Client: The target is a blue (type 1) copper domain-containing protein from Bacteroidota, possibly just one domain of it: MLNVWVWGLFLPLIFRGYNPGTESKAPKIYTVEIREMKFVPAEIRVNKGDTIVWVNRDMVAHNVTEEKSKAWASPLLPVGKSWKMVASKNSAYFCSLHPVMKGRIAVQ

The starting binder is a nanobody: EVQLVESGGGLVQAGGSLRLFCAASGFTVSNYQIAWLRQAPGKRREWVALIAPGNQTAYADSVKDRFTISRDNAKNTVSLQMNSLKPEDTAIYFCARQLSPRRFLWGQGTQVTVSS

The predicted pose of the binder on its target:
């Protein structure tokens, strides 16, 4: 049996069900760097409709290719080139030139 | 021991052409991405062109349609044909190969000077 506290027993008026309006109003832009043969960060959490920009910082060219069905892919990205995509669903991706390089998009 | 040696630089009038060569020893160029980069006085080194295994190529916007990268597997060389040269193409030109995630093999560079 929980004790009734003599200090304020009132929880904040806001409960855990509050949804921040910022997620629905303006899409955000997130950057993934490609450097040292890695995607940095390797996993990014975004909302549907947000933009992801990959920027290649390696002197070797890379690409970004959806892994399961190859549903999307960037062109070849030499150093300093970037490519962007609007996030729509959870995706695993990789560099098809360097298959050990893996990344993931988590759509919330 | 792996090496890259650039050659073919020189002085040329605007609108002219030069061909640069990148000779490799200690490895087979067709197995690696080979890039050309350049560094103009007072500027950061910038990427110019690359050739990947399977003959994919890419070019910086500033040189696209004027420069052509190619590979001669028999001579183990990569070359850069530079046409319609402009004064802003003046730089030291380097070829490069990645050795590890953080290390690159560079040549000594070859000077290209384009006079107006």
């Amino acid at each position: 049996m929980l004790n009734v506290w003599v200090w304020g027993l009132f929880l904040p008026l806001i409960f855990r069900g509050y949804n921040p309006g910022t997620e629905s109003k303006a899409p955000k832009i997130y950057t993934v760097e490609i450097r040292e043969m890695k995607f940095v960060p390797a996993e990014i959490r975004v909302n549907k409709g947000d933009t992801i920009v990959w920027v290649n910082r390696d002197m070797v060219a890379h690409n970004v290719t959806e892994e399961k069905s190859k549903a999307w892919a960037s062109p070849l990205l030499p150093v300093g080139k970037s490519w962007k995509m609007v996030a729509s669903k959870n995706s695993a991706y990789f560099c098809s030139l360097h298959p050990v390089m893996k990344g993931r998009i988590a759509v919330q | 021991e792996v090496q890259l040696v650039e050659s073919g630089g020189g002085l040329v009038q605007a609108g002219g052409s030069l061909r640069l060569f990148c000779a490799a020893s200690g490895f087979t160029v067709s197995n690696y991405q080979i890039a050309w980069l350049r560094q103009a006085p007072g500027k950061r080194r910038e990427w110019v062109a690359l050739i990947a295994p399977g003959n994919q190529t890419a070019y910086a916007d500033s040189v696209k349609d004027r420069f052509t990268i190619s590979r001669d597997n028999a001579k183990n060389t990569v070359s850069l044909q530079m046409n319609s040269l402009k004064p802003e193409d003046t730089a030291i030109y380097f070829c490069a190969r990645q050795l590890s995630p953080r290390r690159f093999l560079w040549g000594q560079g070859t000077q290209v000077t384009v006079s107006s």

Where do they meet?

Consultant: Mostly on the target's loops, around Glu36 and Met37, Met59 to Ala61, and Pro78 and Val79, along with Lys81 on a strand. The nanobody uses its three CDR loops and its framework, and is numbered sequentially along the chain, without an antibody scheme. Every structure we discuss, and every gain, loss or neutral result, is an estimate from computation rather than a measurement.

Client: What does Gln33Glu do in the binder's CDR1?

Consultant: The variant is predicted to bind worse. Gln33 lies against the target's Val60 and Ala61 and hydrogen-bonds to the Ala61 backbone, whereas with glutamate no reliable pose emerges. Glutamate has a similar shape but adds a charge and cannot donate a hydrogen bond, either of which could matter here.

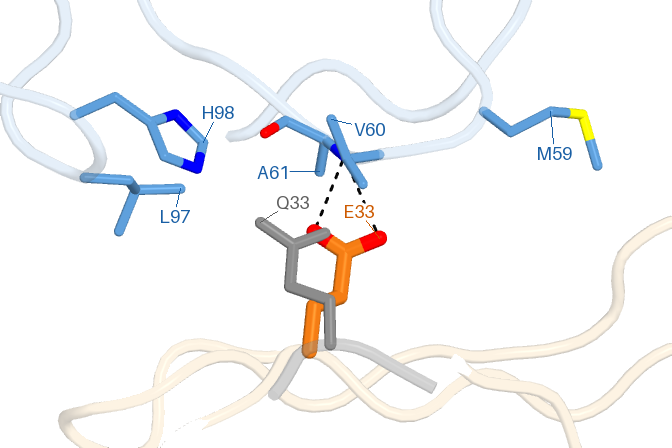
Gln33Glu near the target's Val60 and Ala61, with the old side chain gray, the new one orange and target residues blue. These views use one predicted model apiece and draw its polar contacts as dashes; the text follows the consensus of the predictions, so the two can differ.

Client: What about Gln33Ala with Leu50Tyr in CDR2?

Consultant: The modelled interface deteriorates, and the binder's placement becomes uncertain. Alanine cannot make Gln33's hydrogen bond, while tyrosine adds bulk where Leu50 meets the target's Ala61 and Pro78. This pair alone cannot tell us which change is responsible.

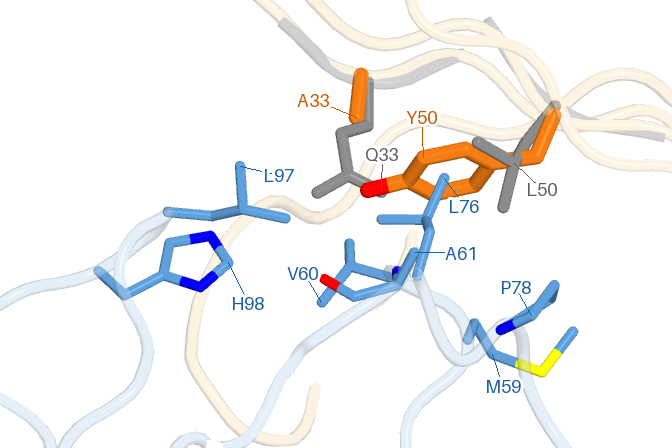
Gln33Ala and Leu50Tyr laid onto the earlier pose, near the target's Ala61 and Pro78.

Client: And Phe104Leu in CDR3?

Consultant: Predicted binding is about the same, so we keep the starting design. Leucine rests on the target's Met59 as phenylalanine does, and the binder's Leu50 picks up the target's Leu76. An aromatic ring seems dispensable in this setting.

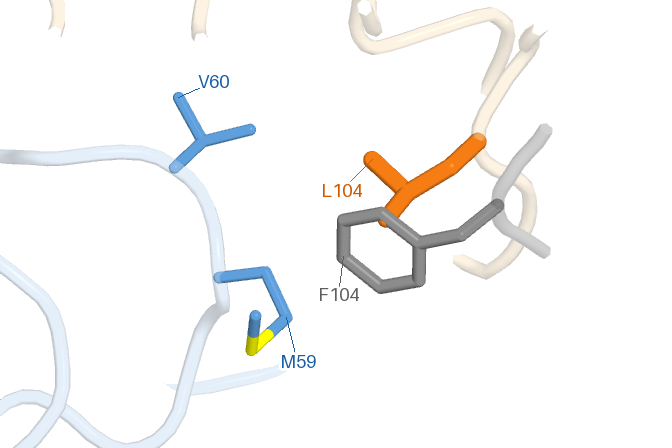
Phe104Leu beside the target's Met59 and Val60.

Client: How does Pro101Met with Arg102Gly fare, also in CDR3?

Consultant: It is computed to be unfavorable, with no dependable pose. In the starting design, Pro101 touches the target's Glu36 and Met37, and Arg102 forms a salt bridge with Glu36. The pair removes that charge and probably loosens the loop, though the effects cannot be separated.

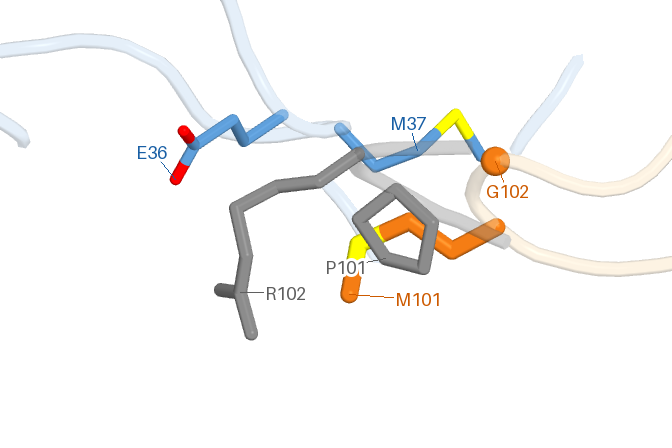
Pro101Met and Arg102Gly near the target's Glu36 and Met37.

Client: What happens with Gln98Pro in the same loop?

Consultant: The modelled interface improves, making this the best design so far. Proline keeps glutamine's contact with the target's Val60. Elsewhere the binder's Leu50, Ala52 and Pro101 gain contacts with the target's Leu76, Leu97 and Asp58, respectively, while Arg102 loses its packing against Glu36 but retains the salt bridge. Proline restricts the backbone, so it may hold CDR3 in a shape that seats the whole binder better.

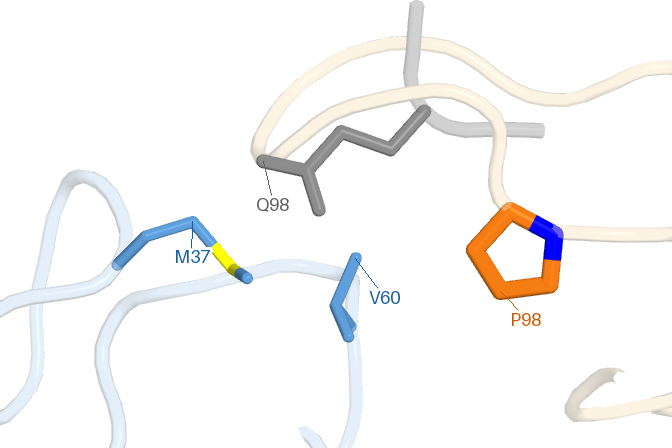
Gln98Pro with the target's Met37 and Val60.

Client: With Pro98 in place, what does Ala58Leu do in CDR2?

Consultant: It is expected to reduce affinity sharply. The binder's Ala58 fits against the target's Leu76 and Pro78, and with leucine the model finds no convincing arrangement. Although that patch is hydrophobic, it probably leaves little room beyond a methyl group.

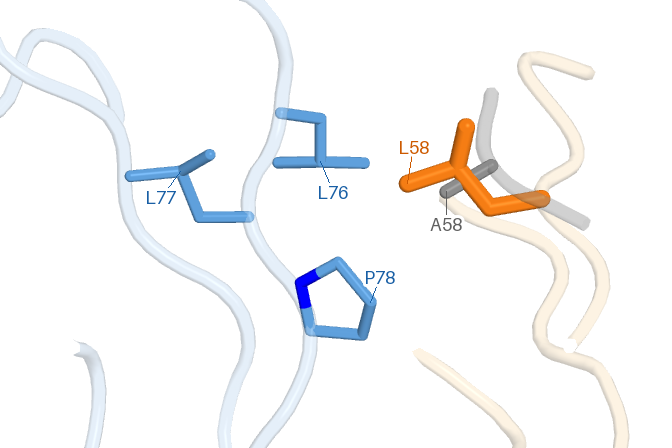
Ala58Leu beside the target's Leu76 and Pro78.

Client: And Gln33Gly together with Arg102Ile?

Consultant: That variant is predicted to bind far worse and has no trustworthy pose. It removes both the side chain that hydrogen-bonds to the target's Ala61 and the charge that pairs with its Glu36. Either loss could contribute.

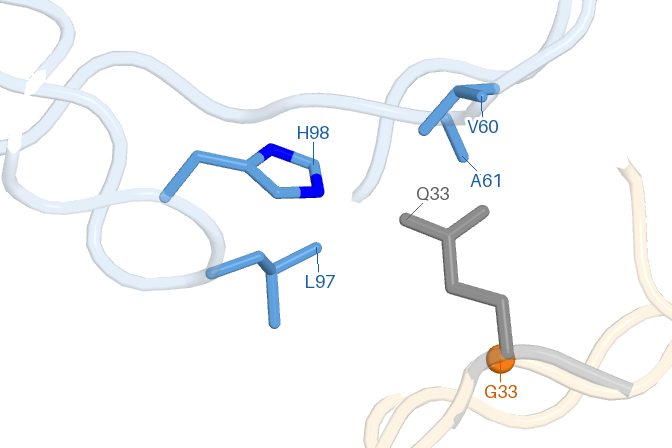
Gln33Gly laid onto the earlier pose, near the target's Val60 and Ala61.

Client: What about Gln33Leu alone?

Consultant: The modelled interface deteriorates badly, leaving the docking unresolved. Leucine could in principle cover the target's Val60 and Ala61, but its side chain cannot hydrogen-bond to their backbone. Taken with the other changes here, this suggests a need for glutamine's neutral amide.

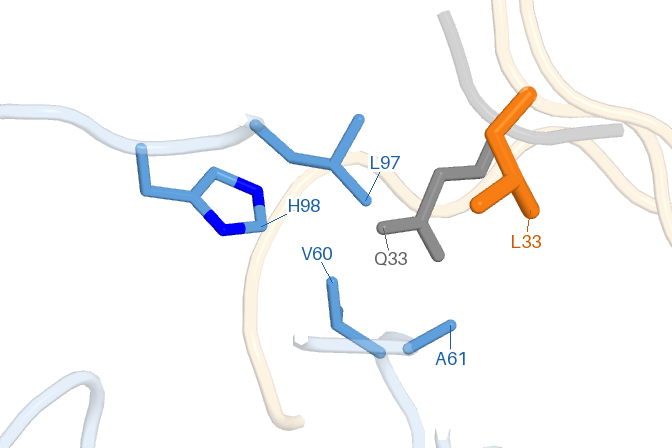
Gln33Leu near the target's Val60 and Ala61.

Client: How about Asn31Gly in CDR1 with Arg103Lys in CDR3?

Consultant: The pair is computed to be favorable, and both changes join the best design so far. Position 31 has no persistent target contact before or after. Arg103 has none either, and Lys103 only grazes the target's Met59. The contacts do not explain the gain or show which change supplies it.

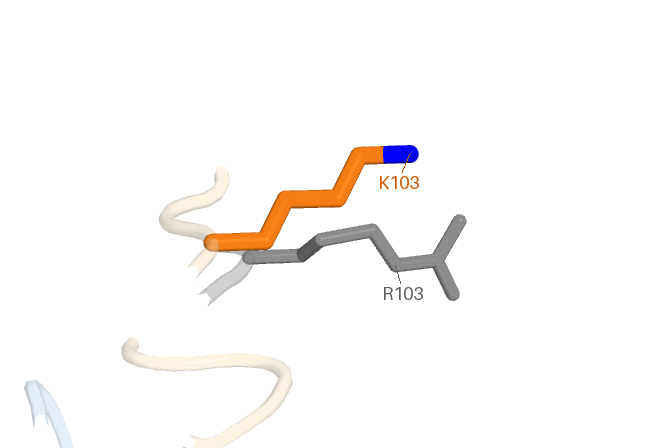
Arg103Lys, with no target residue close enough to be drawn.

Client: What does Arg102Lys do?

Consultant: Expected affinity is essentially unchanged, and Arg102 stays. Lysine forms the same salt bridge with the target's Glu36, suggesting that positive charge matters more than which side chain carries it.

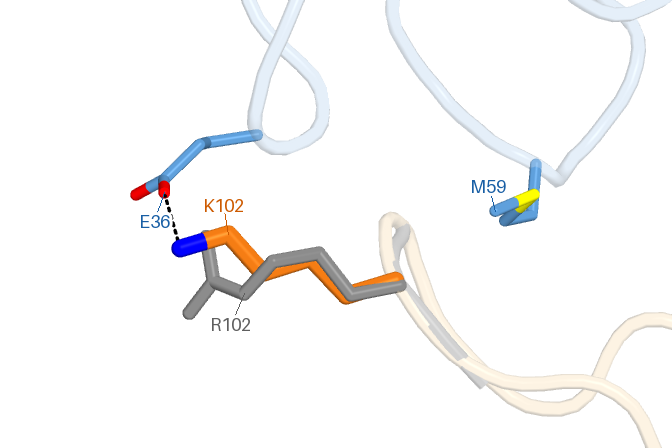
Arg102Lys with the target's Glu36 and Met59.

Client: And Leu50Glu combined with Pro98Ser?

Consultant: This is predicted to bind much worse, without a credible pose. Leu50 now lies on the target's Ala61 and Leu76, a nonpolar surface likely to suit glutamate poorly. Serine also gives up the rigid proline that sits on the target's Val60, so the cause is ambiguous.

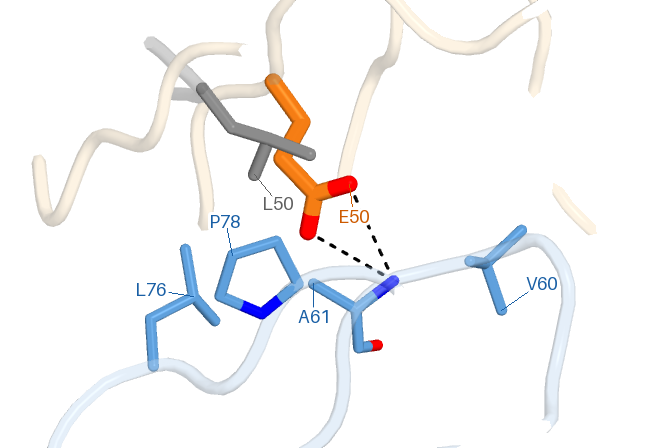
Leu50Glu near the target's Ala61, Leu76 and Pro78.

Client: What about Gln56Trp in CDR2 with Pro98Glu?

Consultant: They are expected to reduce affinity. Tryptophan spreads over the target's Asn63, Leu76 and Leu97, but loses Gln56's hydrogen bond to Asn63. Glu98 still touches the target's Val60, while the binder's Pro101 slips off Glu36. The added packing apparently fails to offset the lost bond, the lost proline, or both.

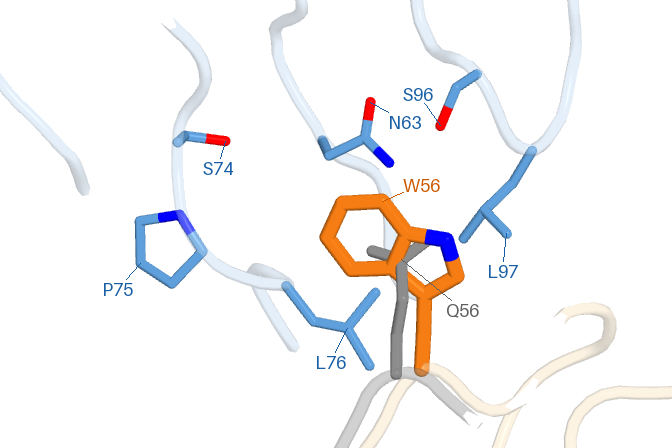
Gln56Trp beside the target's Asn63, Leu76 and Leu97.

Client: How does Ser100Thr fare in CDR3?

Consultant: It is computed to be unfavorable. Ser100 only brushes the target's Met59 and Val60, and threonine makes no lasting contact. So small a loss hardly explains the result; threonine's branching may disturb the loop.

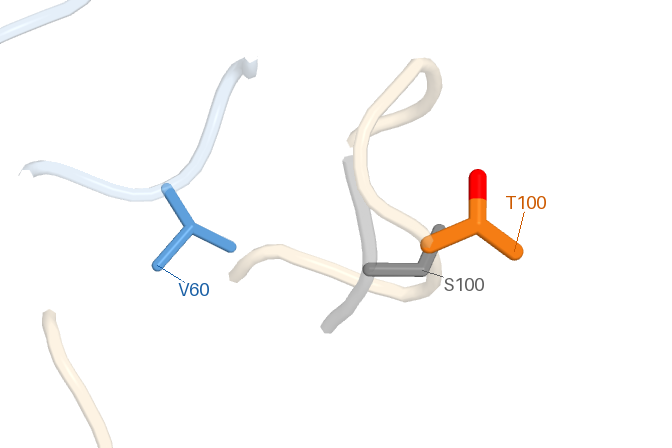
Ser100Thr near the target's Val60.

Client: And Leu50Lys?

Consultant: Predicted binding is far worse, and no clear pose remains. A charged side chain replaces the leucine covering the target's Ala61 and Leu76. Together with the glutamate variant, this suggests that burying a charge here is costly.

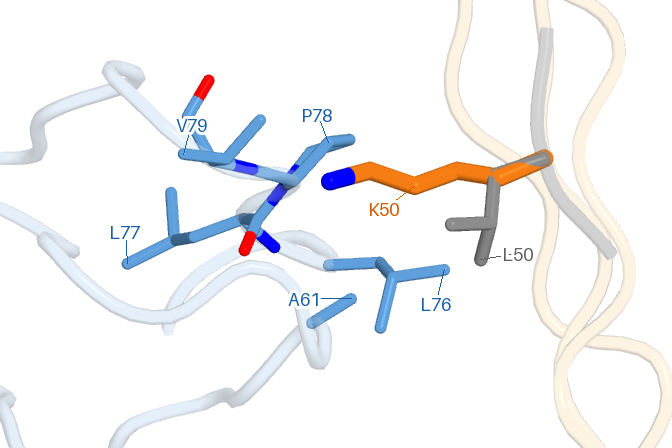
Leu50Lys laid onto the earlier pose, near the target's Ala61, Leu76 and Pro78.

Client: What happens with Leu50Tyr and Thr57Asp, both in CDR2?

Consultant: The modelled interface improves greatly, and both enter the best design so far. Where leucine meets the target's Ala61 and Leu76, tyrosine lies against Ala61 and Pro78 and hydrogen-bonds to the Met59 backbone. Asp57, like threonine, scarcely reaches the target's Leu76. The binder's Trp47 also gains a hydrogen bond to the target's Val79 backbone, and Gln56 gains contact with Leu76.

Tyrosine offers the more visible explanation, adding a polar bond without a charge, but neither change is isolated. Its earlier pairing with Gln33Ala may have suffered from losing the glutamine, though the rest of the binder differs too.

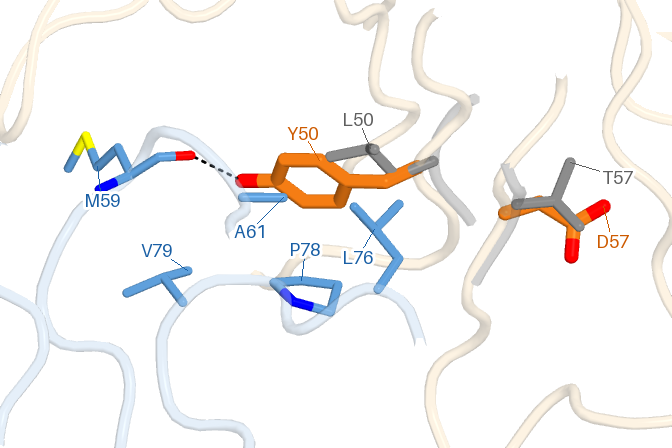
Leu50Tyr and Thr57Asp with the target's Met59, Ala61, Leu76 and Pro78.

Client: On that design, what about Arg102Gly with Phe104Leu?

Consultant: The pair is computed to be strongly unfavorable, and the pose becomes uncertain. Glycine cannot form the salt bridge to the target's Glu36, and leucine replaces the ring on its Met59. Since Phe104Leu alone is neutral in the starting design, suspicion falls mainly on losing Arg102.

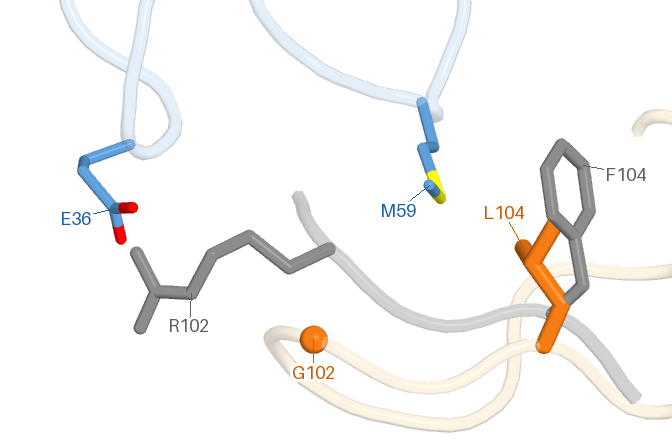
Arg102Gly and Phe104Leu laid onto the earlier pose, near the target's Glu36 and Met59.

Client: And Ala52Asp in CDR2?

Consultant: It is expected to reduce affinity substantially. Aspartate touches the target's Leu76 and Leu97 just as alanine does, but the binder's Gln56 loses both its hydrogen bond to Asn63 and its contact with Leu76. A carboxylate against these leucines is probably poorly solvated and may unsettle the loop.

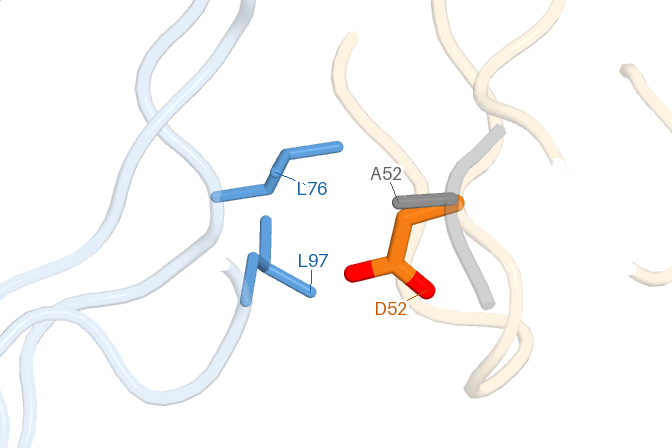
Ala52Asp beside the target's Leu76 and Leu97.

Client: How about Pro53Leu in CDR2 with Phe104Tyr?

Consultant: The modelled interface deteriorates severely, and the binder shifts. Position 53 loses its faint contact with the target's Leu97. Tyr104 keeps Met59, reaches the target's Met37 and Asp58, and hydrogen-bonds to the latter. The binder's Ala35 and Leu37 also gain Met59, and Gln33 gains Val60. However, Trp47 loses its hold on the target's Pro78, Val79 and Lys81. That loss plausibly outweighs the gains, and either change could drive the shift.

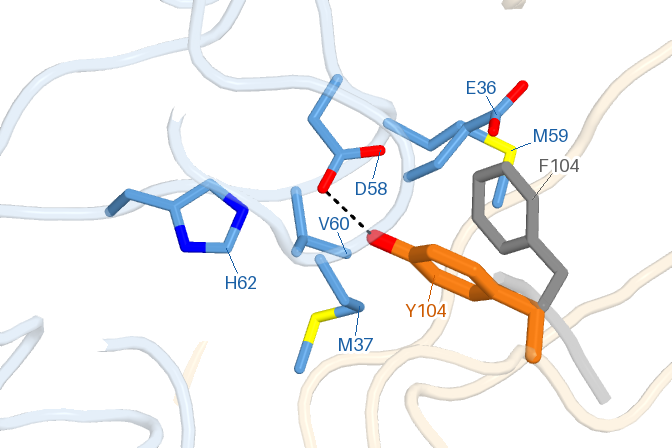
Phe104Tyr, with the old binder laid onto the new pose, near the target's Met37, Asp58 and Met59.

Client: What does Phe104Ile do?

Consultant: The variant is predicted to bind worse. Isoleucine still touches the target's Met59, so the contacts give no clear reason. Given leucine's neutral result in the starting design, branching next to the backbone may fit less well.

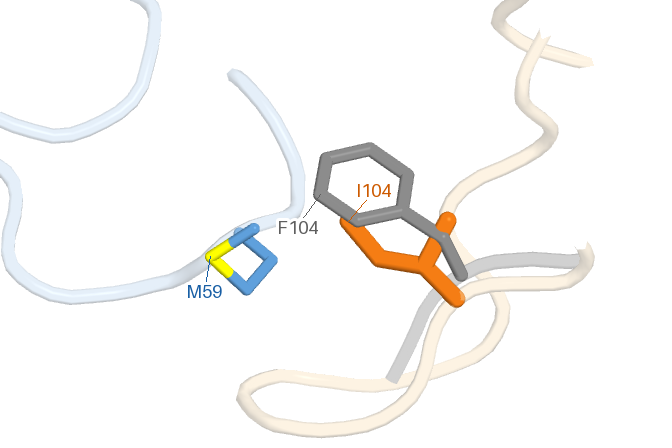
Phe104Ile beside the target's Met59.

Client: Which design comes out best overall?

Consultant: The one carrying Asn31Gly, Leu50Tyr, Thr57Asp, Gln98Pro and Arg103Lys. It has a confidently modelled interface and is predicted to bind far better than the start. Its sequence is: EVQLVESGGGLVQAGGSLRLFCAASGFTVSGYQIAWLRQAPGKRREWVAYIAPGNQDAYADSVKDRFTISRDNAKNTVSLQMNSLKPEDTAIYFCARPLSPRKFLWGQGTQVTVSS

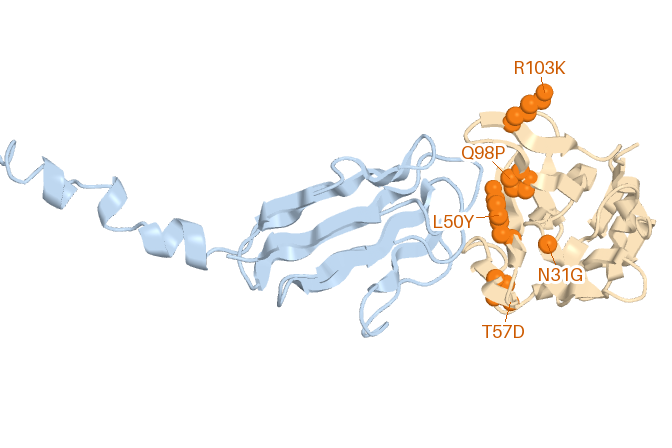
The whole final complex, with the target pale blue, the binder pale orange and side chains that differ from the start as orange spheres.

Client: So what does this target want from a binder?

Consultant: The predictions favor hydrogen bonds to its backbone, surrounded by closely fitted nonpolar contacts. The binder's Gln33 bonds to the target's Ala61, Tyr50 to Met59 and Trp47 to Val79, while the backbone of Pro101 also bonds to Met59. Small alanines at binder positions 52 and 58 suit the target's Leu76, Leu97 and Pro78. In CDR3, they favor proline at 98 against Val60, serine over threonine at 100, and phenylalanine or perhaps leucine at 104 against Met59.

Among side-chain polar contacts, they favor arginine or lysine at 102 for the target's Glu36. The best design also keeps Gln56 bonded to the target's Asn63 and the binder's Asp61 paired with Lys81, though neither is changed on its own.

The predictions argue against replacing Gln33, placing charges at 50 or 52, enlarging Ala58, removing the positive charge at 102, or gaining local contacts at the expense of Trp47's hold on the target.